Scientist: How does a nanobody grip a site that combines hydrophobic side chains on a helix with an exposed strand edge, whose backbone needs hydrogen-bond partners? The target is a DUF1659 domain-containing protein from Bacillaceae.

Its sequence is: MAQGMLKDTQMRLVFETGLNEKGEPVYKGKSFNNVKKDATIDQIYQAALAISGLCSYPLNAVERNDSLDVIA

The starting nanobody is: QVQLVESGGGVVQPGRSLRLSCAASGFTDSILYTGWYRQAPGKQRELVARINSRGGTPNYADSVKGRFTISRDNSKNTMYLQMNSLKPEDTAVYYCAAFVRIIDHYFRMHWGQGTQVTVSS

Co-folded model of the target and the binder:
């Protein structure tokens, strides 16, 4: 039976950085690798909120991405 | 499935006041913070005021400090922006926004339709 072993956790912040020629929002992501494996989602949210307060662009989204090794 | 509906925009003379309202409906328990943003023609959308869903000290843009006040009535799921001493530079479309937890590891900003505020003599 295969299992997933948590290898790495990434936090990705997505900012609204401008408008395109059609007036639609343009987004840019900033990723932070090596997030502690035991970090809670509330800790990630608070960190993202703090970073967003230092940025002139509106924060549009926050993601947690986990990479797992598949082992048998 | 959070829905935000703004109201209270209009045309006013400089020095006057307006009060904007934002009614939230749907799964409002997933809202982490709410705020007001504005976008003047040809400019990027900017933060005006923000308040966490659990309370705390509101955040304001420097350009509106002392003139604008954000508040909430949790019993009505409604957020307000009291705009005093309005200036022509406050002319913009004002958007209500909510930062929403979609699932355990994904958060997204949700926007209302916007309400026009025009300050002119």

Colleague: All the structures and binding changes here come from a computational model, and none is measured. Numbering runs sequentially along each chain, without an antibody scheme. At the start, binder L32, Y33 and R50 lie against the target helix bearing I41, Y45 and L49. CDR3 runs along the target strand from N60 to R64, while framework residues Y37, Q44 and R45 meet the target around P58 and E16.

Scientist: Tell me plainly whether R50M/H105D/Y106I/M109Q helps or harms binding.

Colleague: It is predicted to harm binding greatly. In the starting design, binder R50 touches target L49, Y106 covers target A61 and E63, and H105 and M109 form backbone hydrogen bonds with target R64 and N60. The mutant has no reliable pose. Changing three residues along the strand may upset the pairing, but no single edit can be blamed.

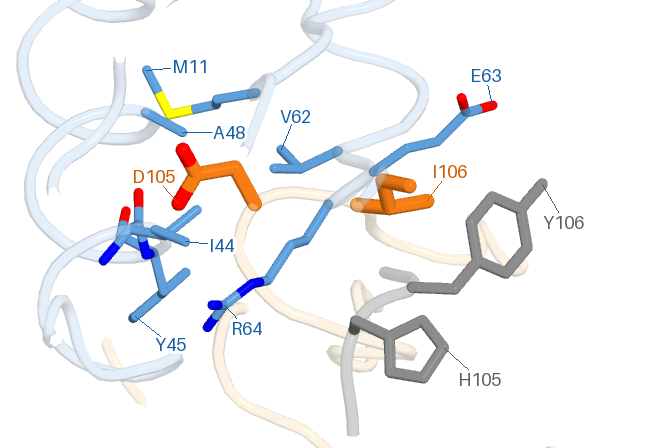
H105D and Y106I, overlaid on the starting pose near target V62, E63 and R64, with old side chains gray, new ones orange and target residues blue. In every panel, a dashed line is a polar contact in that particular model; the discussion ignores those that don't recur across predictions.

Scientist: Does M109I alone improve binding to the target?

Colleague: No, predicted binding is far worse. Binder M109 rests against target N60 and bonds to its backbone, whereas the mutant cannot be placed with confidence. Isoleucine is also hydrophobic, but it branches next to the backbone, which may crowd this end of the pairing.

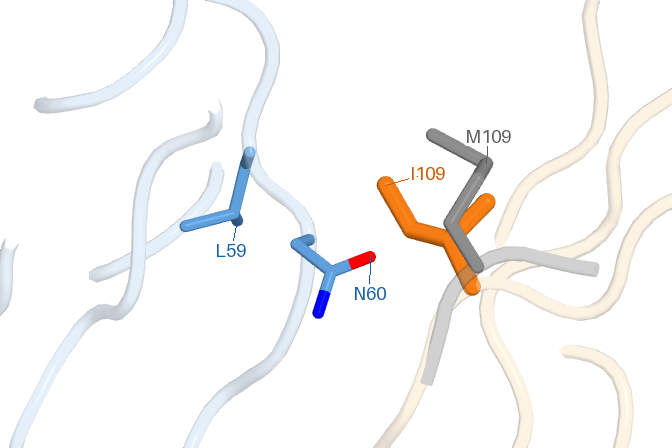
M109I beside target L59 and N60.

Scientist: Would F107Y be considered an affinity-maturing change?

Colleague: No, it sharply erodes predicted affinity. Binder F107, in CDR3, sits among target I41, Y45 and V62, where helix meets strand, and pairs with the backbone of V62. Tyrosine yields no dependable pose. Its hydroxyl needs extra room and a polar partner, and this largely hydrophobic pocket may offer neither.

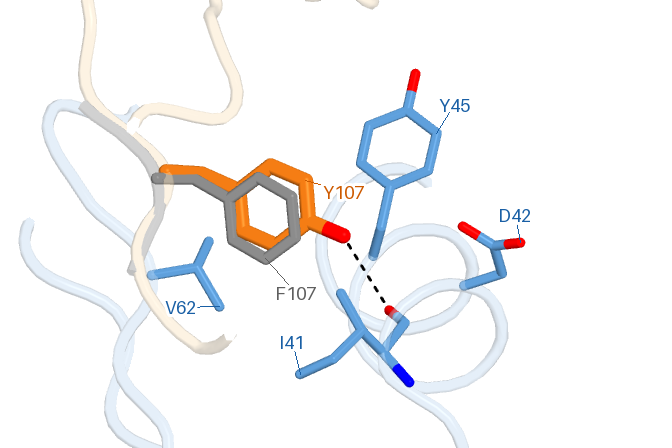
F107Y among target I41, D42, Y45 and V62.

Scientist: Assume M109Y is introduced. Is binding predicted to drop?

Colleague: Yes, it is predicted to drop steeply. The model no longer settles on a bound arrangement, so the fate of the contacts with target N60 is unknown. A broad, rigid ring may fit poorly where the slender methionine lies.

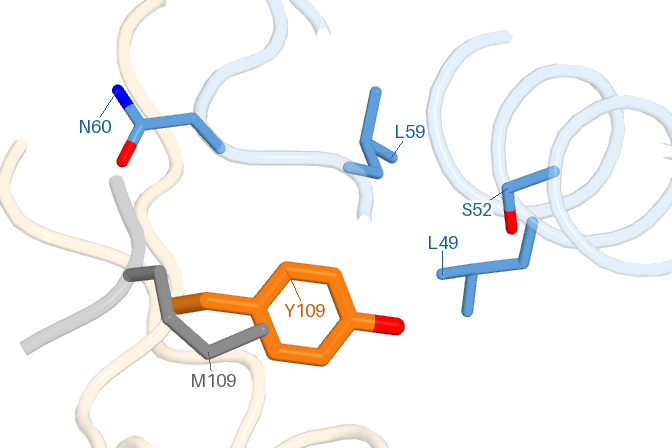
M109Y with target L49, S52, L59 and N60.

Scientist: Is R101M tolerated without loss of affinity?

Colleague: No, predicted affinity falls, though less severely. Binder R101, in CDR3, leans on target I41. Methionine removes the charge and could in principle suit that hydrophobic neighbour, but the mutant's placement is uncertain, so the contacts leave the loss unexplained.

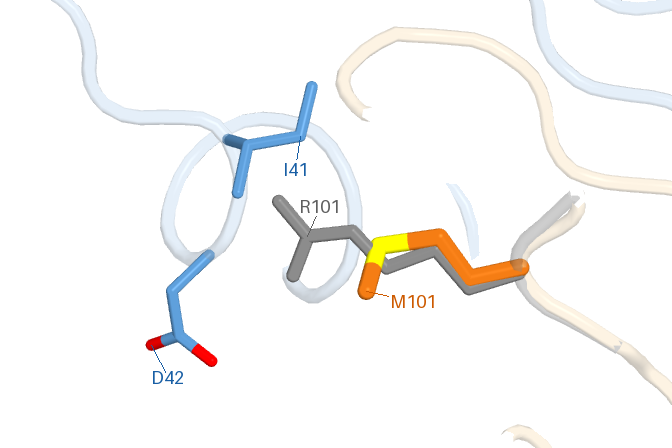
R101M near target I41 and D42.

Scientist: Compared with the best design so far, still the starting one, does Y33V/R50I/Y106S/F107V bind better?

Colleague: No, computed binding declines greatly, with no trustworthy pose. Originally binder Y33 covers target Y45 and L49, R50 also meets L49, Y106 lies over the strand, and F107 fills the pocket. All four replacements are smaller and three remove rings, so lost packing is a plausible collective cause.

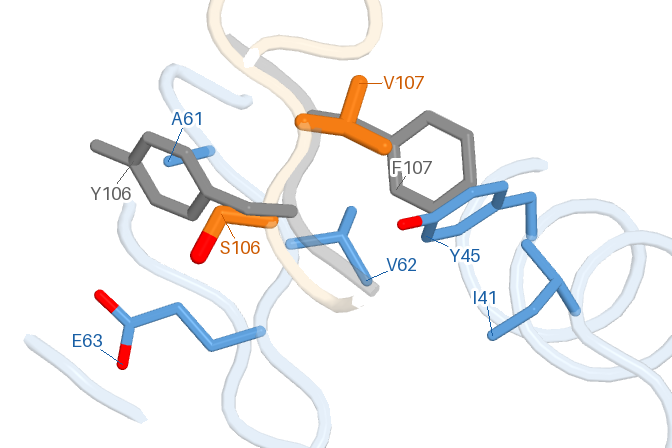
F107V and Y106S with target I41, Y45, A61, V62 and E63.

Scientist: Does F107M help or harm?

Colleague: It helps greatly in the prediction, and this mutant becomes the best design so far. Like phenylalanine, binder M107 touches target I41, Y45 and V62 and keeps the backbone bond to V62. In addition, binder F99 and R108 now reach target A61. My inference is that a flexible, unbranched side chain fills the pocket while letting its neighbours settle closer to the strand.

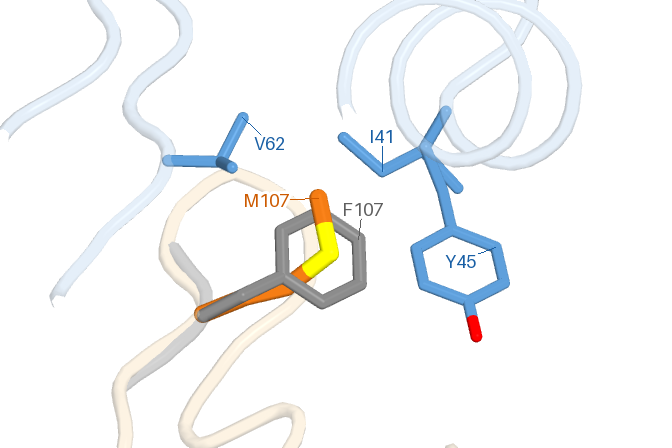
F107M among target I41, Y45 and V62.

Scientist: With M107 carried forward, does R101L/H105F/M107Y/R108F improve binding?

Colleague: No, it makes modelled binding far worse. In the best design so far, binder R101 touches target I41 and forms a salt bridge with D42, H105 pairs with the backbone of target R64, M107 occupies the pocket, and R108 meets target A61. The mutant has no clear docking position. Tyrosine at 107 is a suspect, given its earlier result alone, but the four effects cannot be separated.

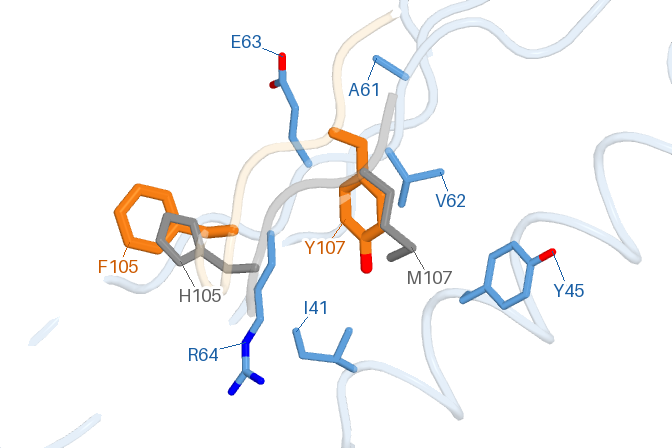
M107Y and H105F with target I41, Y45, V62 and R64.

Scientist: Would M107A mature affinity?

Colleague: No, predicted affinity erodes badly. Alanine keeps the backbone bond to target V62 and still touches Y45, but loses the packing against I41 and V62. The surroundings also shift: binder Y33 and F99 leave target Y45, binder R101 moves from I41 to Y45, and binder D104 and Y106 gain backbone hydrogen bonds to Y45. Those new bonds apparently cannot compensate for an underfilled pocket.

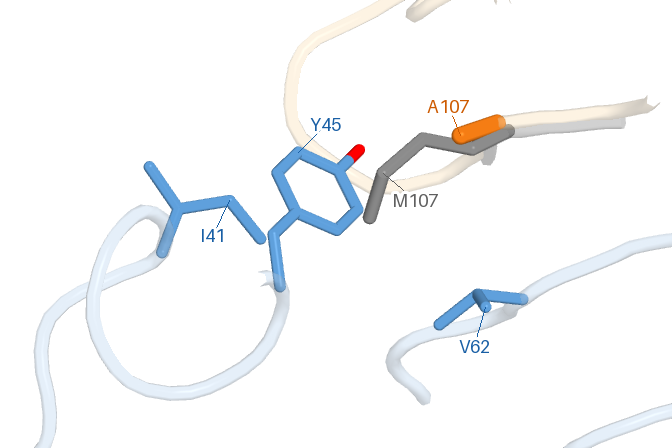
M107A among target I41, Y45 and V62.

Scientist: Suppose F99Y is introduced. Is binding expected to drop?

Colleague: Yes, a large drop is expected. Binder F99, early in CDR3, spans target Y45, L59, A61 and V62. With tyrosine, no convincing complex emerges. Burying a hydroxyl on that mostly nonpolar surface could cost it its bonds to water without replacing them.

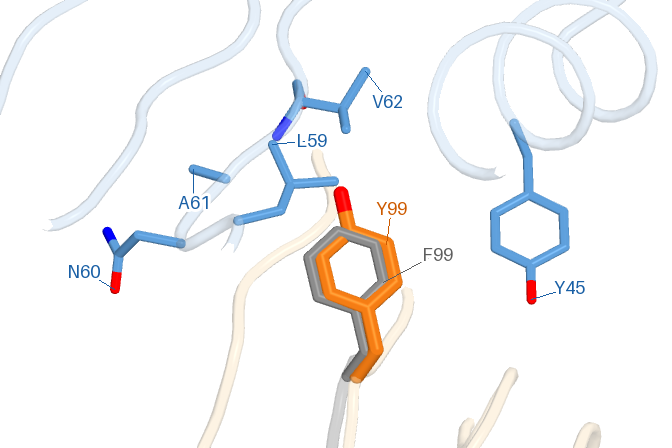
F99Y with target Y45, L59, A61 and V62.

Scientist: Is L32F/Y106W/M107L/M109E tolerated without loss of affinity?

Colleague: No, much of the predicted affinity is lost, and the pose is unresolved. Binder L32, in CDR1, touches target Y45, and Y106 lies on target E63; both become bulkier. Leucine brings a branch into the pocket, and glutamate puts a charge beside target N60. Any of these could contribute.

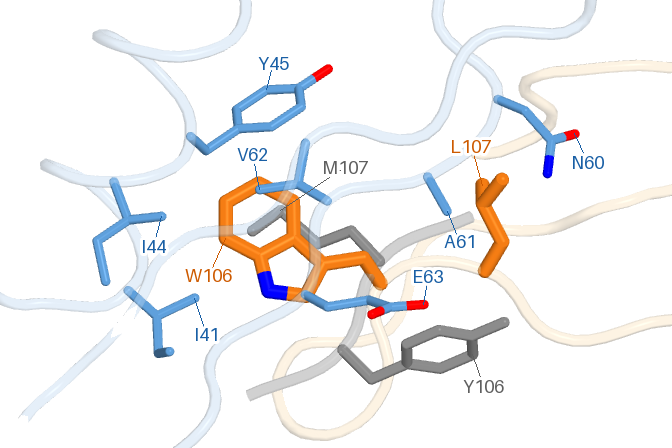
M107L and Y106W with target I41, Y45, V62 and E63.

Scientist: Against the best design so far, does the R108Y version bind better?

Colleague: No, predicted binding declines. Binder R108 lies against target A61, whereas tyrosine only grazes N60 and A61. Arginine's flexible hydrocarbon stem may follow the strand surface in a way that a stiff ring cannot.

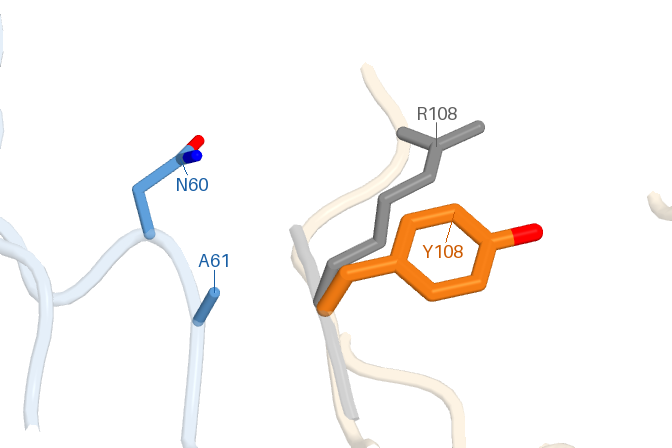
R108Y beside target N60 and A61.

Scientist: Plainly, does R101V help or harm?

Colleague: It harms predicted binding. Binder R101 has both its contact with target I41 and its salt bridge to D42, while valine makes no lasting contact with the target. It is probably too short to reach the helix. Since both interactions vanish together, this does not show that the charge itself is needed.

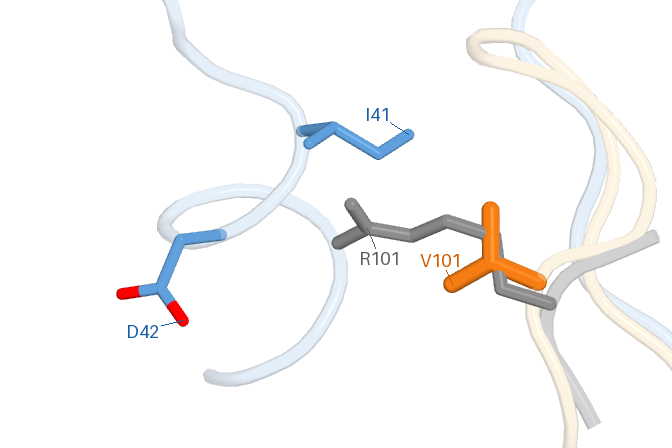
R101V near target I41 and D42.

Scientist: Does H105Y improve binding?

Colleague: No, it is predicted to be roughly neutral, so histidine stays. Binder Y105 preserves the backbone bond with target R64 and adds packing against that residue. The backbone bond may be what matters here, since the extra contact brings no clear benefit.

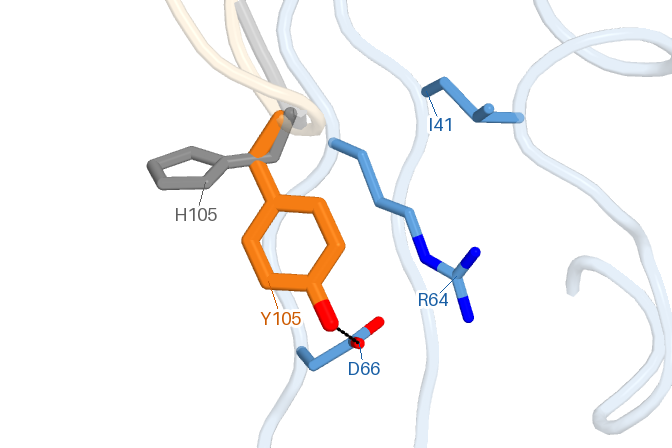
H105Y with target I41, R64 and D66.

Scientist: Would I103S count as affinity-maturing?

Colleague: Yes, it raises predicted affinity, and it joins M107 in the best design so far. Neither isoleucine nor serine at this CDR3 position touches the target consistently, so direct contacts do not explain the gain. A small polar residue might better suit an exposed part of the loop, but that is conjecture.

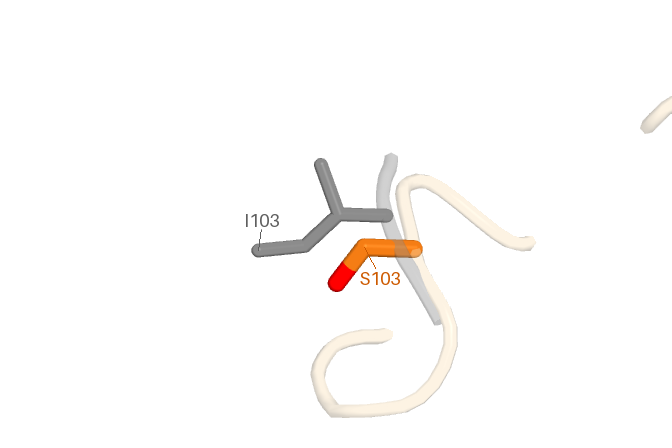
I103S, with no target residue close enough to be drawn.

Scientist: Assume R50S/N52M/F99V/M107Y is added to that design. Is binding predicted to drop?

Colleague: Yes, it is predicted to fall a long way, leaving no well-defined pose. In the best design so far, binder R50 and N52, in CDR2, only brush the target around L49, while F99 and M107 both engage target Y45 and V62. Shrinking one central residue while making the other larger and more polar could disrupt that packing, though the CDR2 edits may also contribute.

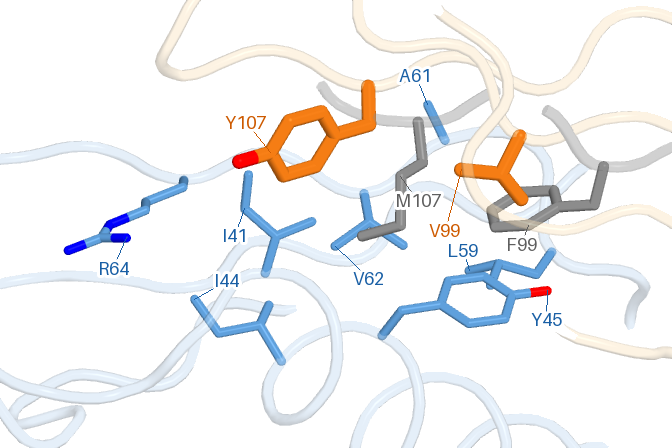
M107Y and F99V with target I41, Y45, L59, A61 and V62.

Scientist: Is Y33H/R101L/D104E/H105Y tolerated without loss of affinity?

Colleague: Yes, and predicted affinity even improves, so all four edits are carried forward. In CDR1, binder H33 gives up tyrosine's contact with target L49 but stays against Y45 and gains a hydrogen bond to it. Binder L101 loses the salt bridge to target D42 yet still reaches I41, which valine does not. Binder E104, like the aspartate before it, only skims target I41 and R64. Y105 bonds to and rests against target R64, as histidine does in the I103S design. The new hydrogen bond and leucine's hydrophobic fit are plausible contributors, but neither is isolated.

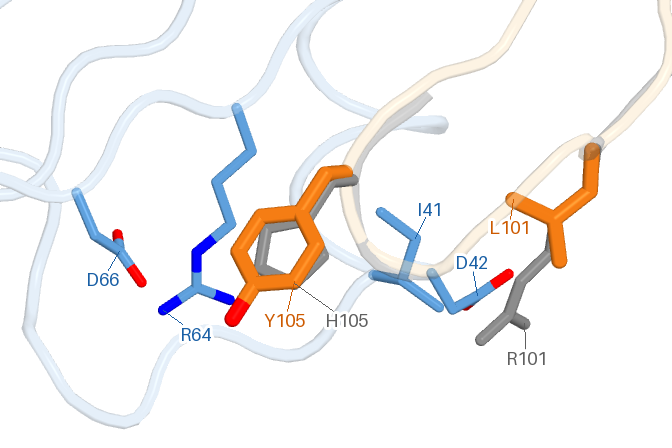
H105Y and R101L with target I41, D42, R64 and D66.

Scientist: Compared with that design, does F99R/Y105N/Y106F/M107I improve binding?

Colleague: No, modelled binding declines sharply, and the mutant cannot be positioned reliably. Arginine brings a charge to where binder F99 covers target Y45, L59, A61 and V62, and isoleucine puts a branched side chain in the pocket. The other edits remove the ring beside target R64 and the hydroxyl of the residue over E63. Burying a charge seems especially costly, although the blame may be shared.

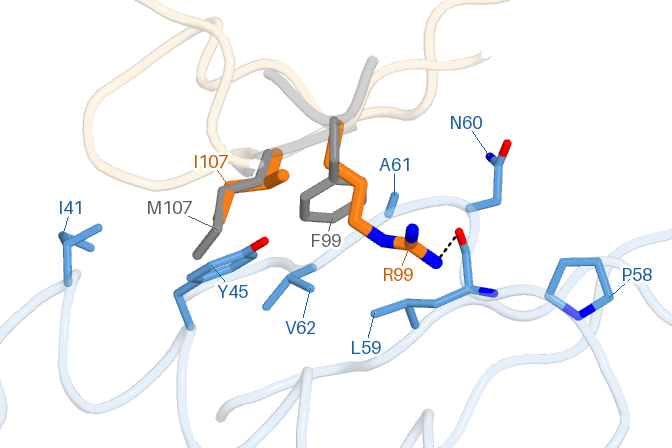
M107I and F99R with target I41, Y45, L59, A61 and V62.

Scientist: Which design ranks best overall?

Colleague: The one carrying Y33H/R101L/I103S/D104E/H105Y/F107M. It is predicted to bind far better than the start, and its interface is modelled with confidence.

Its sequence is: QVQLVESGGGVVQPGRSLRLSCAASGFTDSILHTGWYRQAPGKQRELVARINSRGGTPNYADSVKGRFTISRDNSKNTMYLQMNSLKPEDTAVYYCAAFVLISEYYMRMHWGQGTQVTVSS

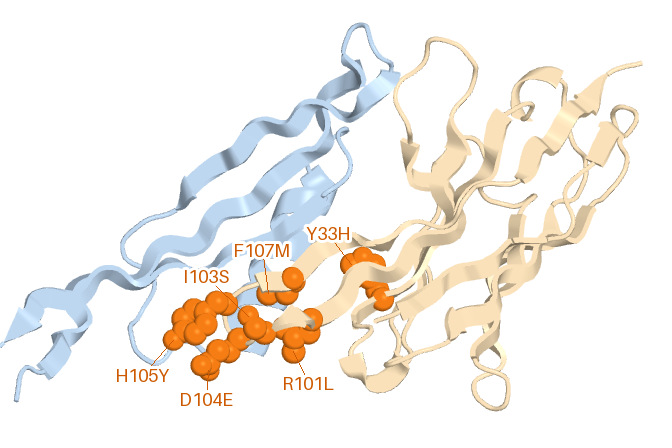
The whole final complex, with the target pale blue, the binder pale orange and the side chains that differ from the start as orange spheres.

Scientist: So what does this target want from a binder?

Colleague: The predictions favor a CDR3 whose backbone at 105, 107 and 109 pairs with target R64, V62 and N60, with closely fitted hydrophobic side chains between strand and helix. Methionine at binder 107 has the strongest support, alongside phenylalanine at 99. They also favor keeping methionine at 109 and arginine at 108, while 105 accepts histidine or tyrosine.

Around that centre, they favor a residue at binder 101 that reaches target I41, with or without a charge, and serine over isoleucine at 103. Histidine at 33, hydrogen-bonded to target Y45, is supported only as part of a group of edits. Binder L32, R50, Y106 and the framework residues Y37, Q44 and R45 also contact the target in the best design, but their individual preferences remain open.

The predictions disfavor tyrosine at 99, 107, 108 or 109, isoleucine at 109, alanine at 107, and valine or methionine at 101. Hydrophobicity alone does not appear to be enough: each side chain needs the length and shape to fill its place without disturbing the backbone pairing.